The target is a DIP1984 family protein from Floricoccus, possibly a single domain of it: MKLAELLMERKDIQIKLAEIKERMNSVVRIQEGDTPEIDPLVLIKQFEETNKRLVKVVETIEKANQETLMDKGKTLAQALVAREGLRRQHLFYTSVINQASEKVHRYSNSEIKDIVTVDLADLHKKKDQIAKKLREIDAKIQEKNWNIEVEEK

The starting binder is an 88-residue minibinder: SLIEKYEAAEEEAKALVEETAKAVKKMKDGKKKKELEKAVKEAKGQVEMLSNYGDFDPPEDEDEALEYAIDMLEIYIDYLEELKEEAQ

This is the structural model for those sequences.
Amino acid sequence: MKLAELLMERKDIQIKLAEIKERMNSVVRIQEGDTPEIDPLVLIKQFEETNKRLVKVVETIEKANQETLMDKGKTLAQALVAREGLRRQHLFYTSVINQASEKVHRYSNSEIKDIVTVDLADLHKKKDQIAKKLREIDAKIQEKNWNIEVEEK
Amino acid sequence: SLIEKYEAAEEEAKALVEETAKAVKKMKDGKKKKELEKAVKEAKGQVEMLSNYGDFDPPEDEDEALEYAIDMLEIYIDYLEELKEEAQ
């Protein structure tokens, strides 16, 4: 199976664990005279089995991330960290540009004006450079996720 | 809602892929046309990946995964708008 398919399975398992927890909450305490929709012991066993599967899936993903080589000797795990750093930079530049462009109140004294304290042209250039790097690294990560075979048992 | 923002970004990105591809197709043959055709094709592939199952290595939290997908779709929207302007 592909690493991308295992990542999707991880998500499906997390959703299932949340659903089991919600069903358990509805049956752990009921009115006298009622019967639970499902046996709580069945839900406990389902949770435990599903959680064991999640642990194995996460271990397999972590191993694949650490063992898979990207360009220039970097691992997939390192590429994921770098991608998050680039995203954080991009979000920061976007936030600063948006704040500098936000309309301010003008009903105050006309001699006191707000000023932009940063070079917006330079920030737009930095944002564009980071956006390109982010697109490039994300595309490489996605390609690896779909081309790497993993064995999940 | 985050789901509504994601769906809007997805729809806009897909529309821009189509619009940009049409604009590039109308360009005169040459090196610039070939470069933009390749760039649009690559962007289309990434938008489709973000459309089907979001991000294949997102944060485990569902809201964070949607935020990541929205951020990436917006980056591709800006990129596609630049490509479309270059095709004119």
């Amino acid at each position: 199976m592909k690493l991308a398919e295992l990542l999707m399975e991880r998500k499906d398992i997390q959703i299932k664990l949340a659903e089991i927890k919600e069903r358990m909450n509805s049956v752990v305490r009921i009115q006298e005279g009622d019967t639970p929709e499902i046996d709580p012991l069945v839900l406990i066993k389902q949770f435990e089995e599903t959680n064991k599967r999640l642990v194995k899936v996460v271990e397999t993903i972590e191993k694949a991330n650490q063992e898979t080589l990207m360009d220039k000797g970097k691992t997939l795990a390192q590429a994921l960290v770098a991608r998050e750093g680039l995203r954080r930079q991009h979000l920061f530049y976007t936030s600063v540009i948006n704040q500098a462009s936000e309309k301010v109140h003008r009903y105050s004294n006309s001699e006191i004006k707000d000023i932009v304290t940063v070079d917006l042209a330079d920030l737009h250039k930095k944002k564009d450079q980071i956006a390109k790097k982010l697109r490039e690294i994300d595309a490489k990560i996605q390609e690896k996720n779909w081309n790497i075979e993993v064995e999940e048992k | 809602s985050l789901i509504e923002k994601y769906e809007a970004a997805e729809e806009e990105a897909k529309a821009l892929v189509e619009e940009t591809a049409k604009a590039v197709k109308k360009m005169k043959d040459g090196k610039k046309k070939k470069e933009l055709e390749k760039a649009v094709k690559e962007a289309k592939g990434q938008v489709e990946m973000l459309s089907n199952y979001g991000d294949f290595d997102p944060p485990e939290d569902e809201d964070e995964a949607l935020e990541y997908a929205i951020d990436m779709l917006e980056i591709y929207i800006d990129y596609l708008e630049e490509l479309k302007e270059e095709a004119q």

The site lies on target helices and mixes hydrophobic residues (L7, M8, L80, L134) with arginines (R10, R83, R87, R135) and other polar groups (D138, Q142, N145). The binder meets it with helix 2, helix 3 and the loop between them. Every structure and effect described here comes from prediction, and none from a binding experiment.

Each round is compared with the baseline, the best design so far. Substitutions always refer to the binder.

## Round 1

What does F56Y/M72N do to the starting design? It is computed to be strongly unfavorable. Loop residue F56 only grazes the target, while M72 in helix 3 rests against target L134 and D138. The variant has no reliable pose, but a short, polar asparagine is plausibly a poor neighbor for leucine.

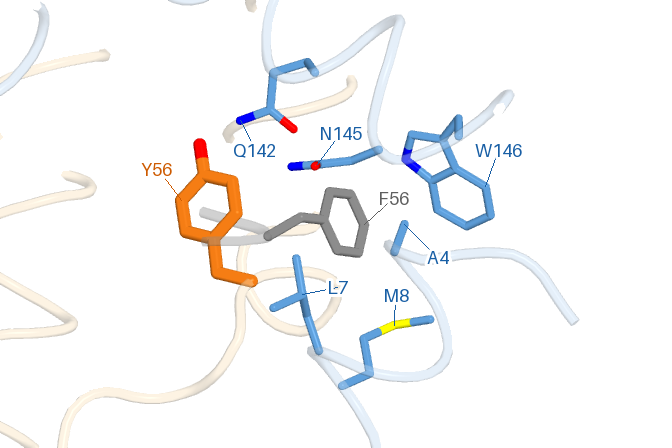
F56Y overlaid on the earlier pose near target L7, Q142 and N145, with the old side chain gray, the new one orange and target residues blue. Throughout, dashed lines are the polar contacts of just the one model drawn; the text follows the consensus of the predictions, so the two can differ.

## Round 2

How does the binder take Q46H/D55W/D71W? The modelled interface deteriorates. Q46 in helix 2 lies against target A139, while D55 in the loop and D71 in helix 3 form salt bridges with target R83 and R87. Bulky, neutral tryptophans can make neither bridge, which may explain why no convincing pose emerges.

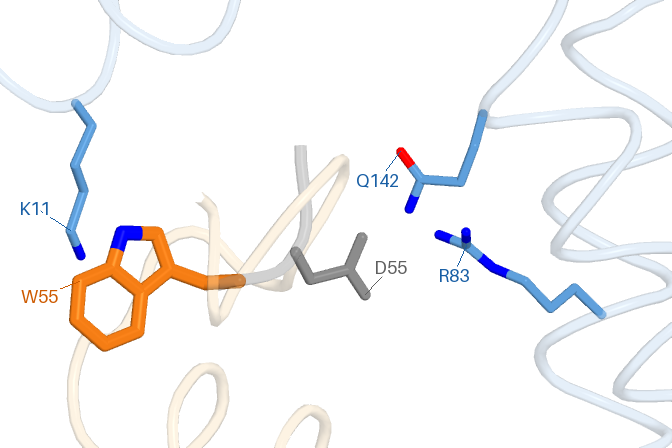
D55W overlaid on the earlier pose, with target K11, R83 and Q142.

## Round 3

What about Q46W/I75N/Y79V? This is predicted to be very harmful. In helix 3, I75 nestles among target H90, A131, L134 and R135, and Y79 also leans on R135. A polar residue and a smaller one probably weaken this packing, though with the pose uncertain, the tryptophan beside target A139 could also be responsible.

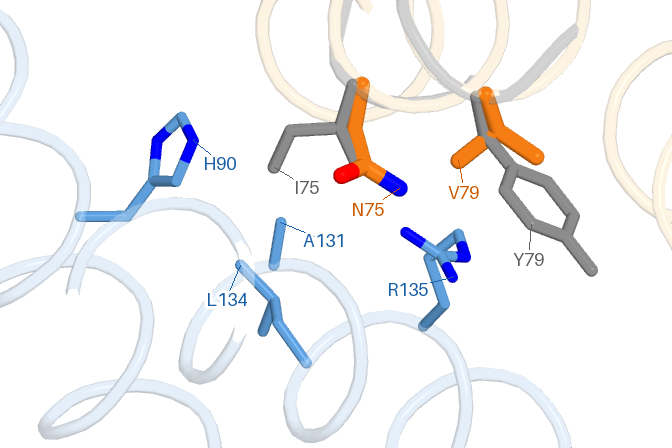
I75N and Y79V overlaid on the earlier pose, with target H90, A131, L134 and R135.

## Round 4

What happens with D57M/P58L in the loop? The modelled interface improves, and the variant becomes the baseline. D57 touched target L7 and L80, formed a salt bridge with R10 and hydrogen-bonded to R83 through backbone. M57 gives up the bridge and lies against L7 and Q142. L58 gains a backbone hydrogen bond to target R10, which proline merely brushed. Removing the rigid proline may let the loop settle, but the two effects cannot be separated.

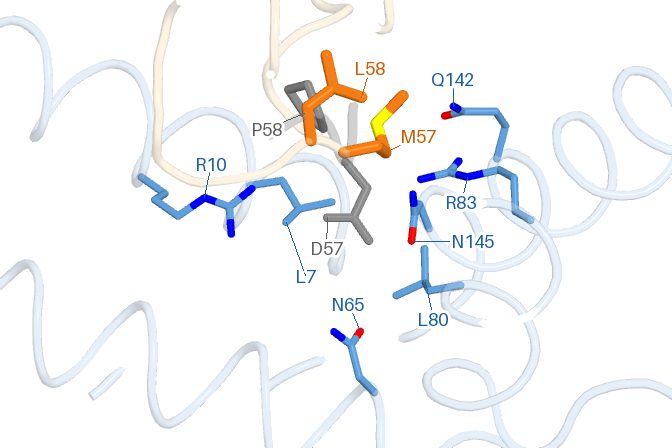
D57M and P58L, with target L7, R10, L80, R83 and Q142.

## Round 5

Does E67Q/Y68F/Y79G suit helix 3? It is computed to be highly unfavorable, leaving no dependable pose. E67 scarcely reaches target R87, but Y68 lies along R83 and R87 and hydrogen-bonds to R83 and D138. Phenylalanine lacks the hydroxyl for such bonds. Glycine at 79 removes the ring beside target R135 and may also loosen the helix.

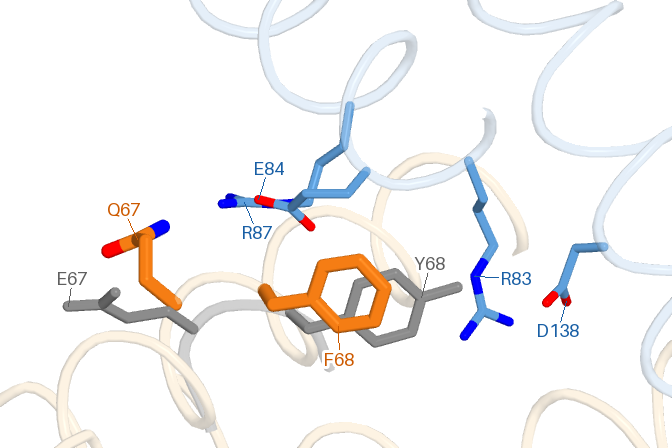
Y68F and E67Q, with target R83, E84, R87 and D138.

## Round 6

How does Q46E/D71N fare? The modelled interface deteriorates sharply. Both substitutions keep shape while altering charge: asparagine cannot sustain the salt bridge to target R87, and glutamate brings a negative charge near target D138. Either could explain why the binder cannot be placed with confidence.

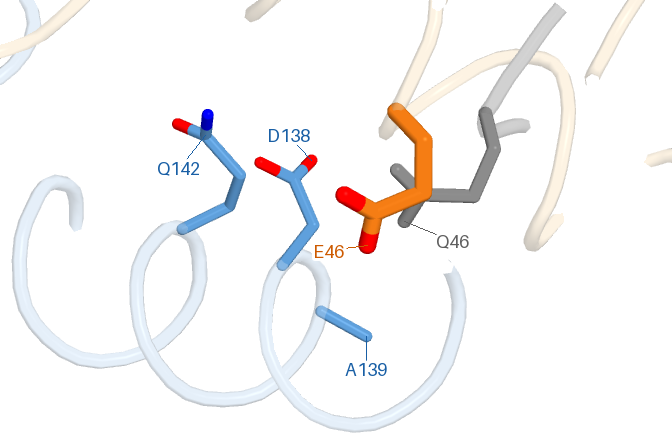
Q46E, with target D138, A139 and Q142.

## Round 7

What follows from Y53R/E60L? The pair is predicted to be harmful. Both loop residues are marginal in the baseline, with Y53 skimming target M8, and E60 skimming Q14 and V58. The variant's pose is uncertain, and these light contacts do not explain the decline.

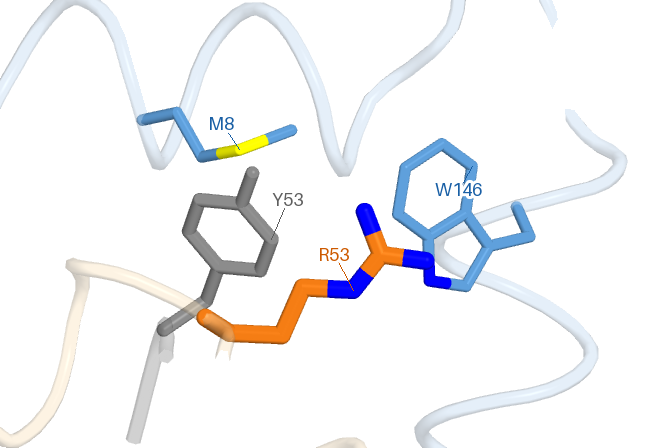
Y53R, with target M8 and W146.

## Round 8

And F56I/E60Y/Y76D? These are computed to be very unfavorable, with no trustworthy pose. F56 now sits against target L7 and M8, E60 is peripheral, and Y76 in helix 3 rests on target R135. Aspartate might seem a natural partner for arginine, but it may be too short to replace the ring's broad contact. The loop substitutions could equally be at fault.

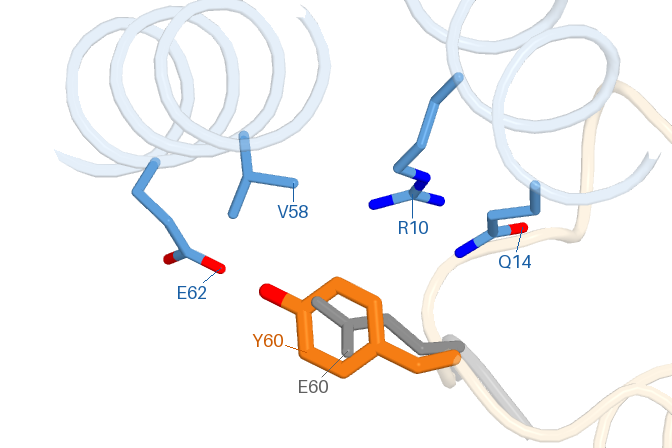
E60Y, with target R10, Q14, V58 and E62.

## Round 9

What is the effect of E67Q/Y76F/D78Q? The modelled interface deteriorates, and the pose becomes unreliable. Phenylalanine keeps the ring that meets target R135 but drops its hydroxyl. E67 and D78 make only glancing contact with target R87 and K127, yet neutralizing them may reduce attraction to this positive surface.

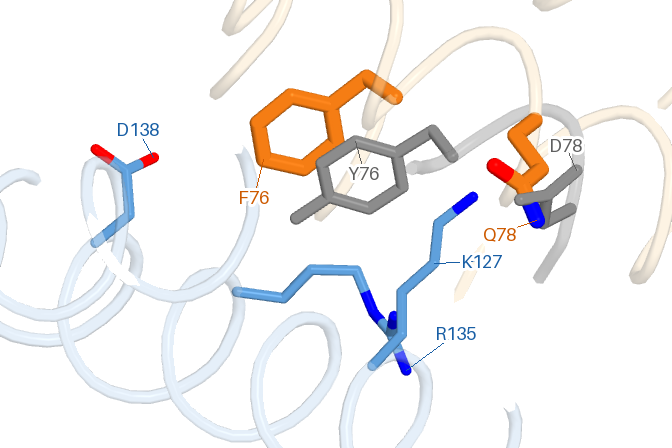
Y76F and D78Q, with target K127, R135 and D138.

## Round 10

Where does E4A/E48G/F56M lead? It is predicted to be helpful and becomes the baseline. Positions 4 and 48, in helices 1 and 2, have no lasting target contact before or after. Position 56 shifts from target L7 and M8 to Q142. Meanwhile, binder D55 meets M8, M57 meets L80 and E60 gains a backbone hydrogen bond to Q14, although Y68 loses its bond to R83. Flexible methionine may let the loop reseat, but the distant substitutions could contribute.

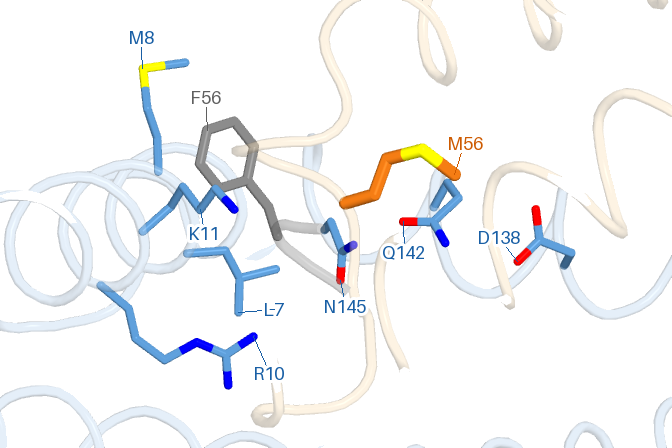
F56M, with target L7, M8 and Q142.

## Round 11

What comes of Q46M/Y53P/D55G? The combination is computed to be favorable and is carried forward. M46 keeps the contact with target A139, a natural partner for a nonpolar side chain. P53 gives up tyrosine's faint touch on target K11. D55 pressed against target A4, M8 and W146, whereas G55 passes lightly by A4, L7, M8, Q142 and N145. Removing a charge from these largely hydrophobic surroundings may help, even though E60 loses its bond to Q14.

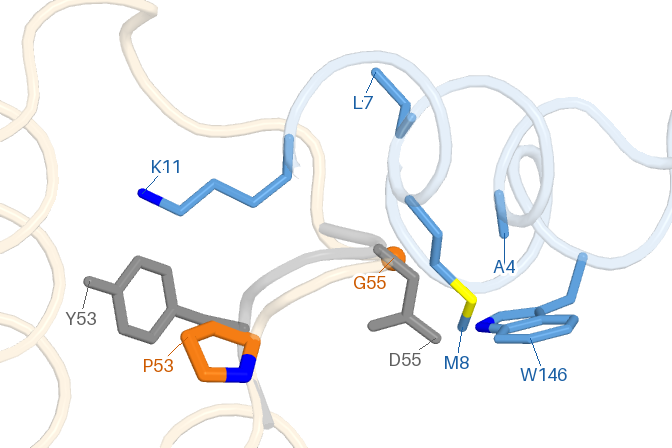
D55G and Y53P, with target A4, L7, M8, K11 and W146.

## Round 12

Does G54W/M57D change the picture? It is predicted to be harmless but no real gain, so the baseline stays. W54 trades glycine's backbone hydrogen bond with target M8 for contact with K11. D57 keeps L7, L80 and R83, loses I141 and Q142, and adds a salt bridge to R10 and a hydrogen bond to N65. The gains and losses appear to cancel.

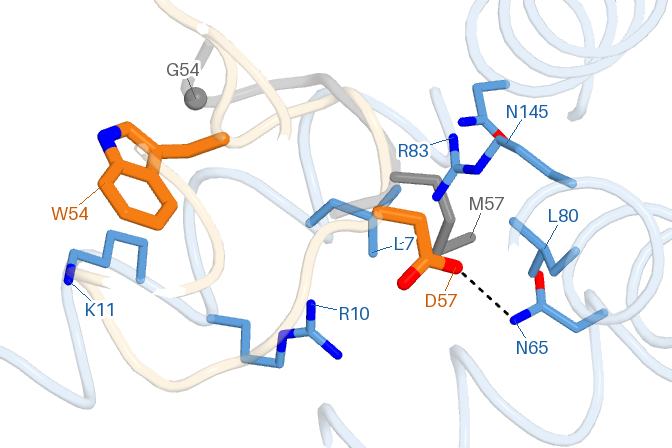
M57D and G54W, with target L7, R10, K11, N65, L80 and R83.

## Round 13

How about G55D/M56F/M57N? The modelled interface deteriorates badly. D55 only brushes target M8, while F56 still meets Q142. N57 keeps L7, L80 and R83, exchanging I141 and Q142 for a hydrogen bond to N145. Binder G54 loses its bond to M8, and M72 comes away from L134 and D138. The larger side chains at 55 and 56 may disturb how the binder sits.

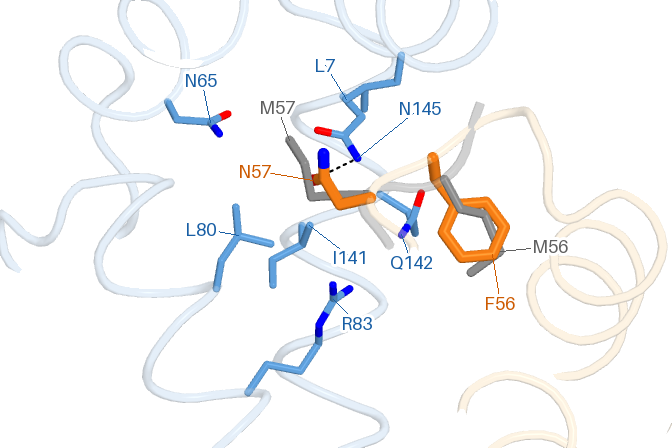
M57N and M56F, with target L7, L80, R83, Q142 and N145.

## Round 14

What does M57N/E62P bring? It is computed to be favorable and becomes the baseline. N57 again loses target I141 and Q142 and keeps L7, L80 and R83, but now hydrogen-bonds to N65. G55 gains a backbone bond to N145 as G54 loses its bond to M8, and M46 extends onto D138 and Q142. P62 drops a faint contact with target K11 and may steady the start of helix 3. Since M57N also appears in round 13, its neighbors seem to matter.

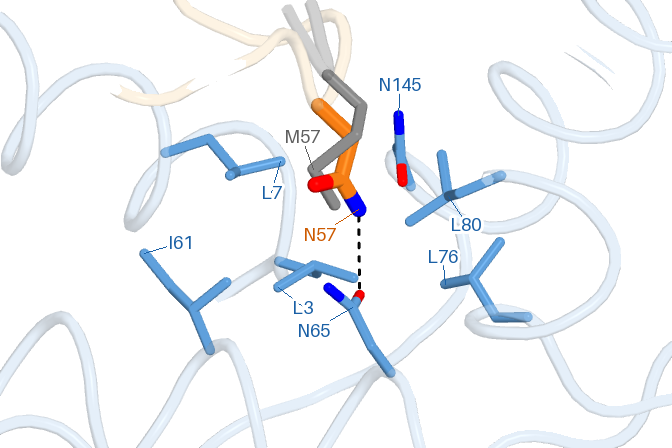
M57N, with target L7, N65, L80 and N145.

## Round 15

What is the result of E60K/D71E/Y79K? It is predicted to be severely harmful. K60 swaps a backbone bond to target Q14, present again in this baseline, for a salt bridge with target E62. E71 keeps the R87 bridge and adds contacts with H90 and L91. However, K79 puts a positive charge beside target R135, M46 leaves A139, and L58 loses its bond to R10. Repulsion and these losses may outweigh the new contacts.

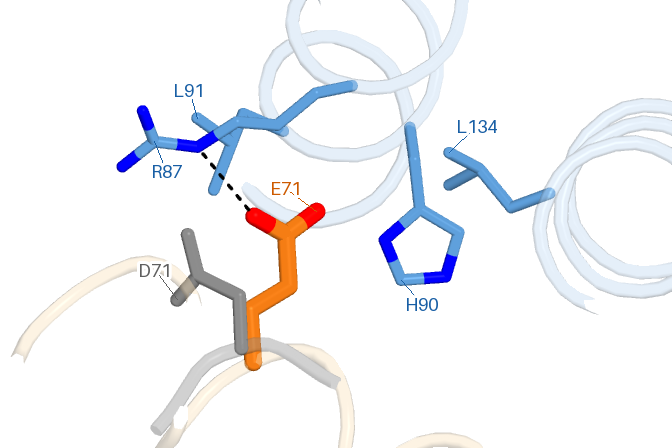
D71E, with target R87, H90, L91 and L134.

## What the target wants

The best design comes from round 14 and carries E4A/Q46M/E48G/Y53P/D55G/F56M/D57N/P58L/E62P. Its interface is confidently modelled and is predicted to be far better than the starting one.

Its sequence is: SLIAKYEAAEEEAKALVEETAKAVKKMKDGKKKKELEKAVKEAKGMVGMLSNPGGMNLPEDPDEALEYAIDMLEIYIDYLEELKEEAQ

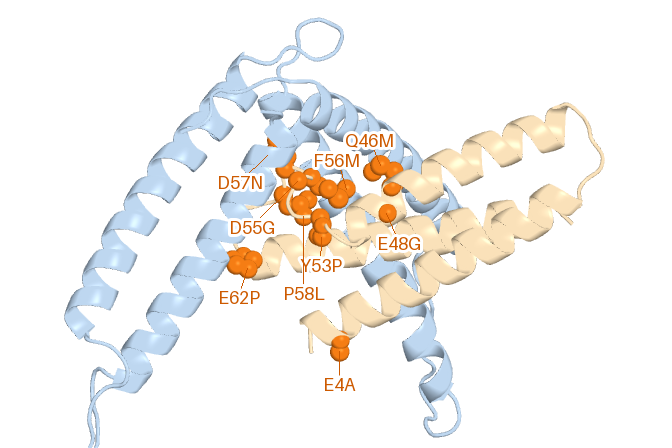
The final complex, with the target pale blue, the binder pale orange and side chains that differ from the start shown as orange spheres.

The predictions favor keeping the binding face of helix 3: Y68 bonding to target D138, acidic D71 opposite R87, hydrophobic M72 and I75 against L134, and Y76 and Y79 along R135. On helix 2, methionines at 46 and 49 cover target Q142, with M46 also reaching D138 and A139.

In the loop, they favor a shape that allows backbone hydrogen bonds to target R10, Q14, R83, Q142 and N145. That comes with glycine at 55, flexible methionine at 56, leucine replacing proline at 58 and glutamate kept at 60. Position 57 accepts several side chains, with asparagine both touching target L7 and L80 and bonding to N65.

The models argue against polar replacements at 72 and 75, loss of the charge at 71, removal of the helix 3 tyrosines, and a positive charge beside target R135. Because every round combines substitutions, each of these preferences remains an inference.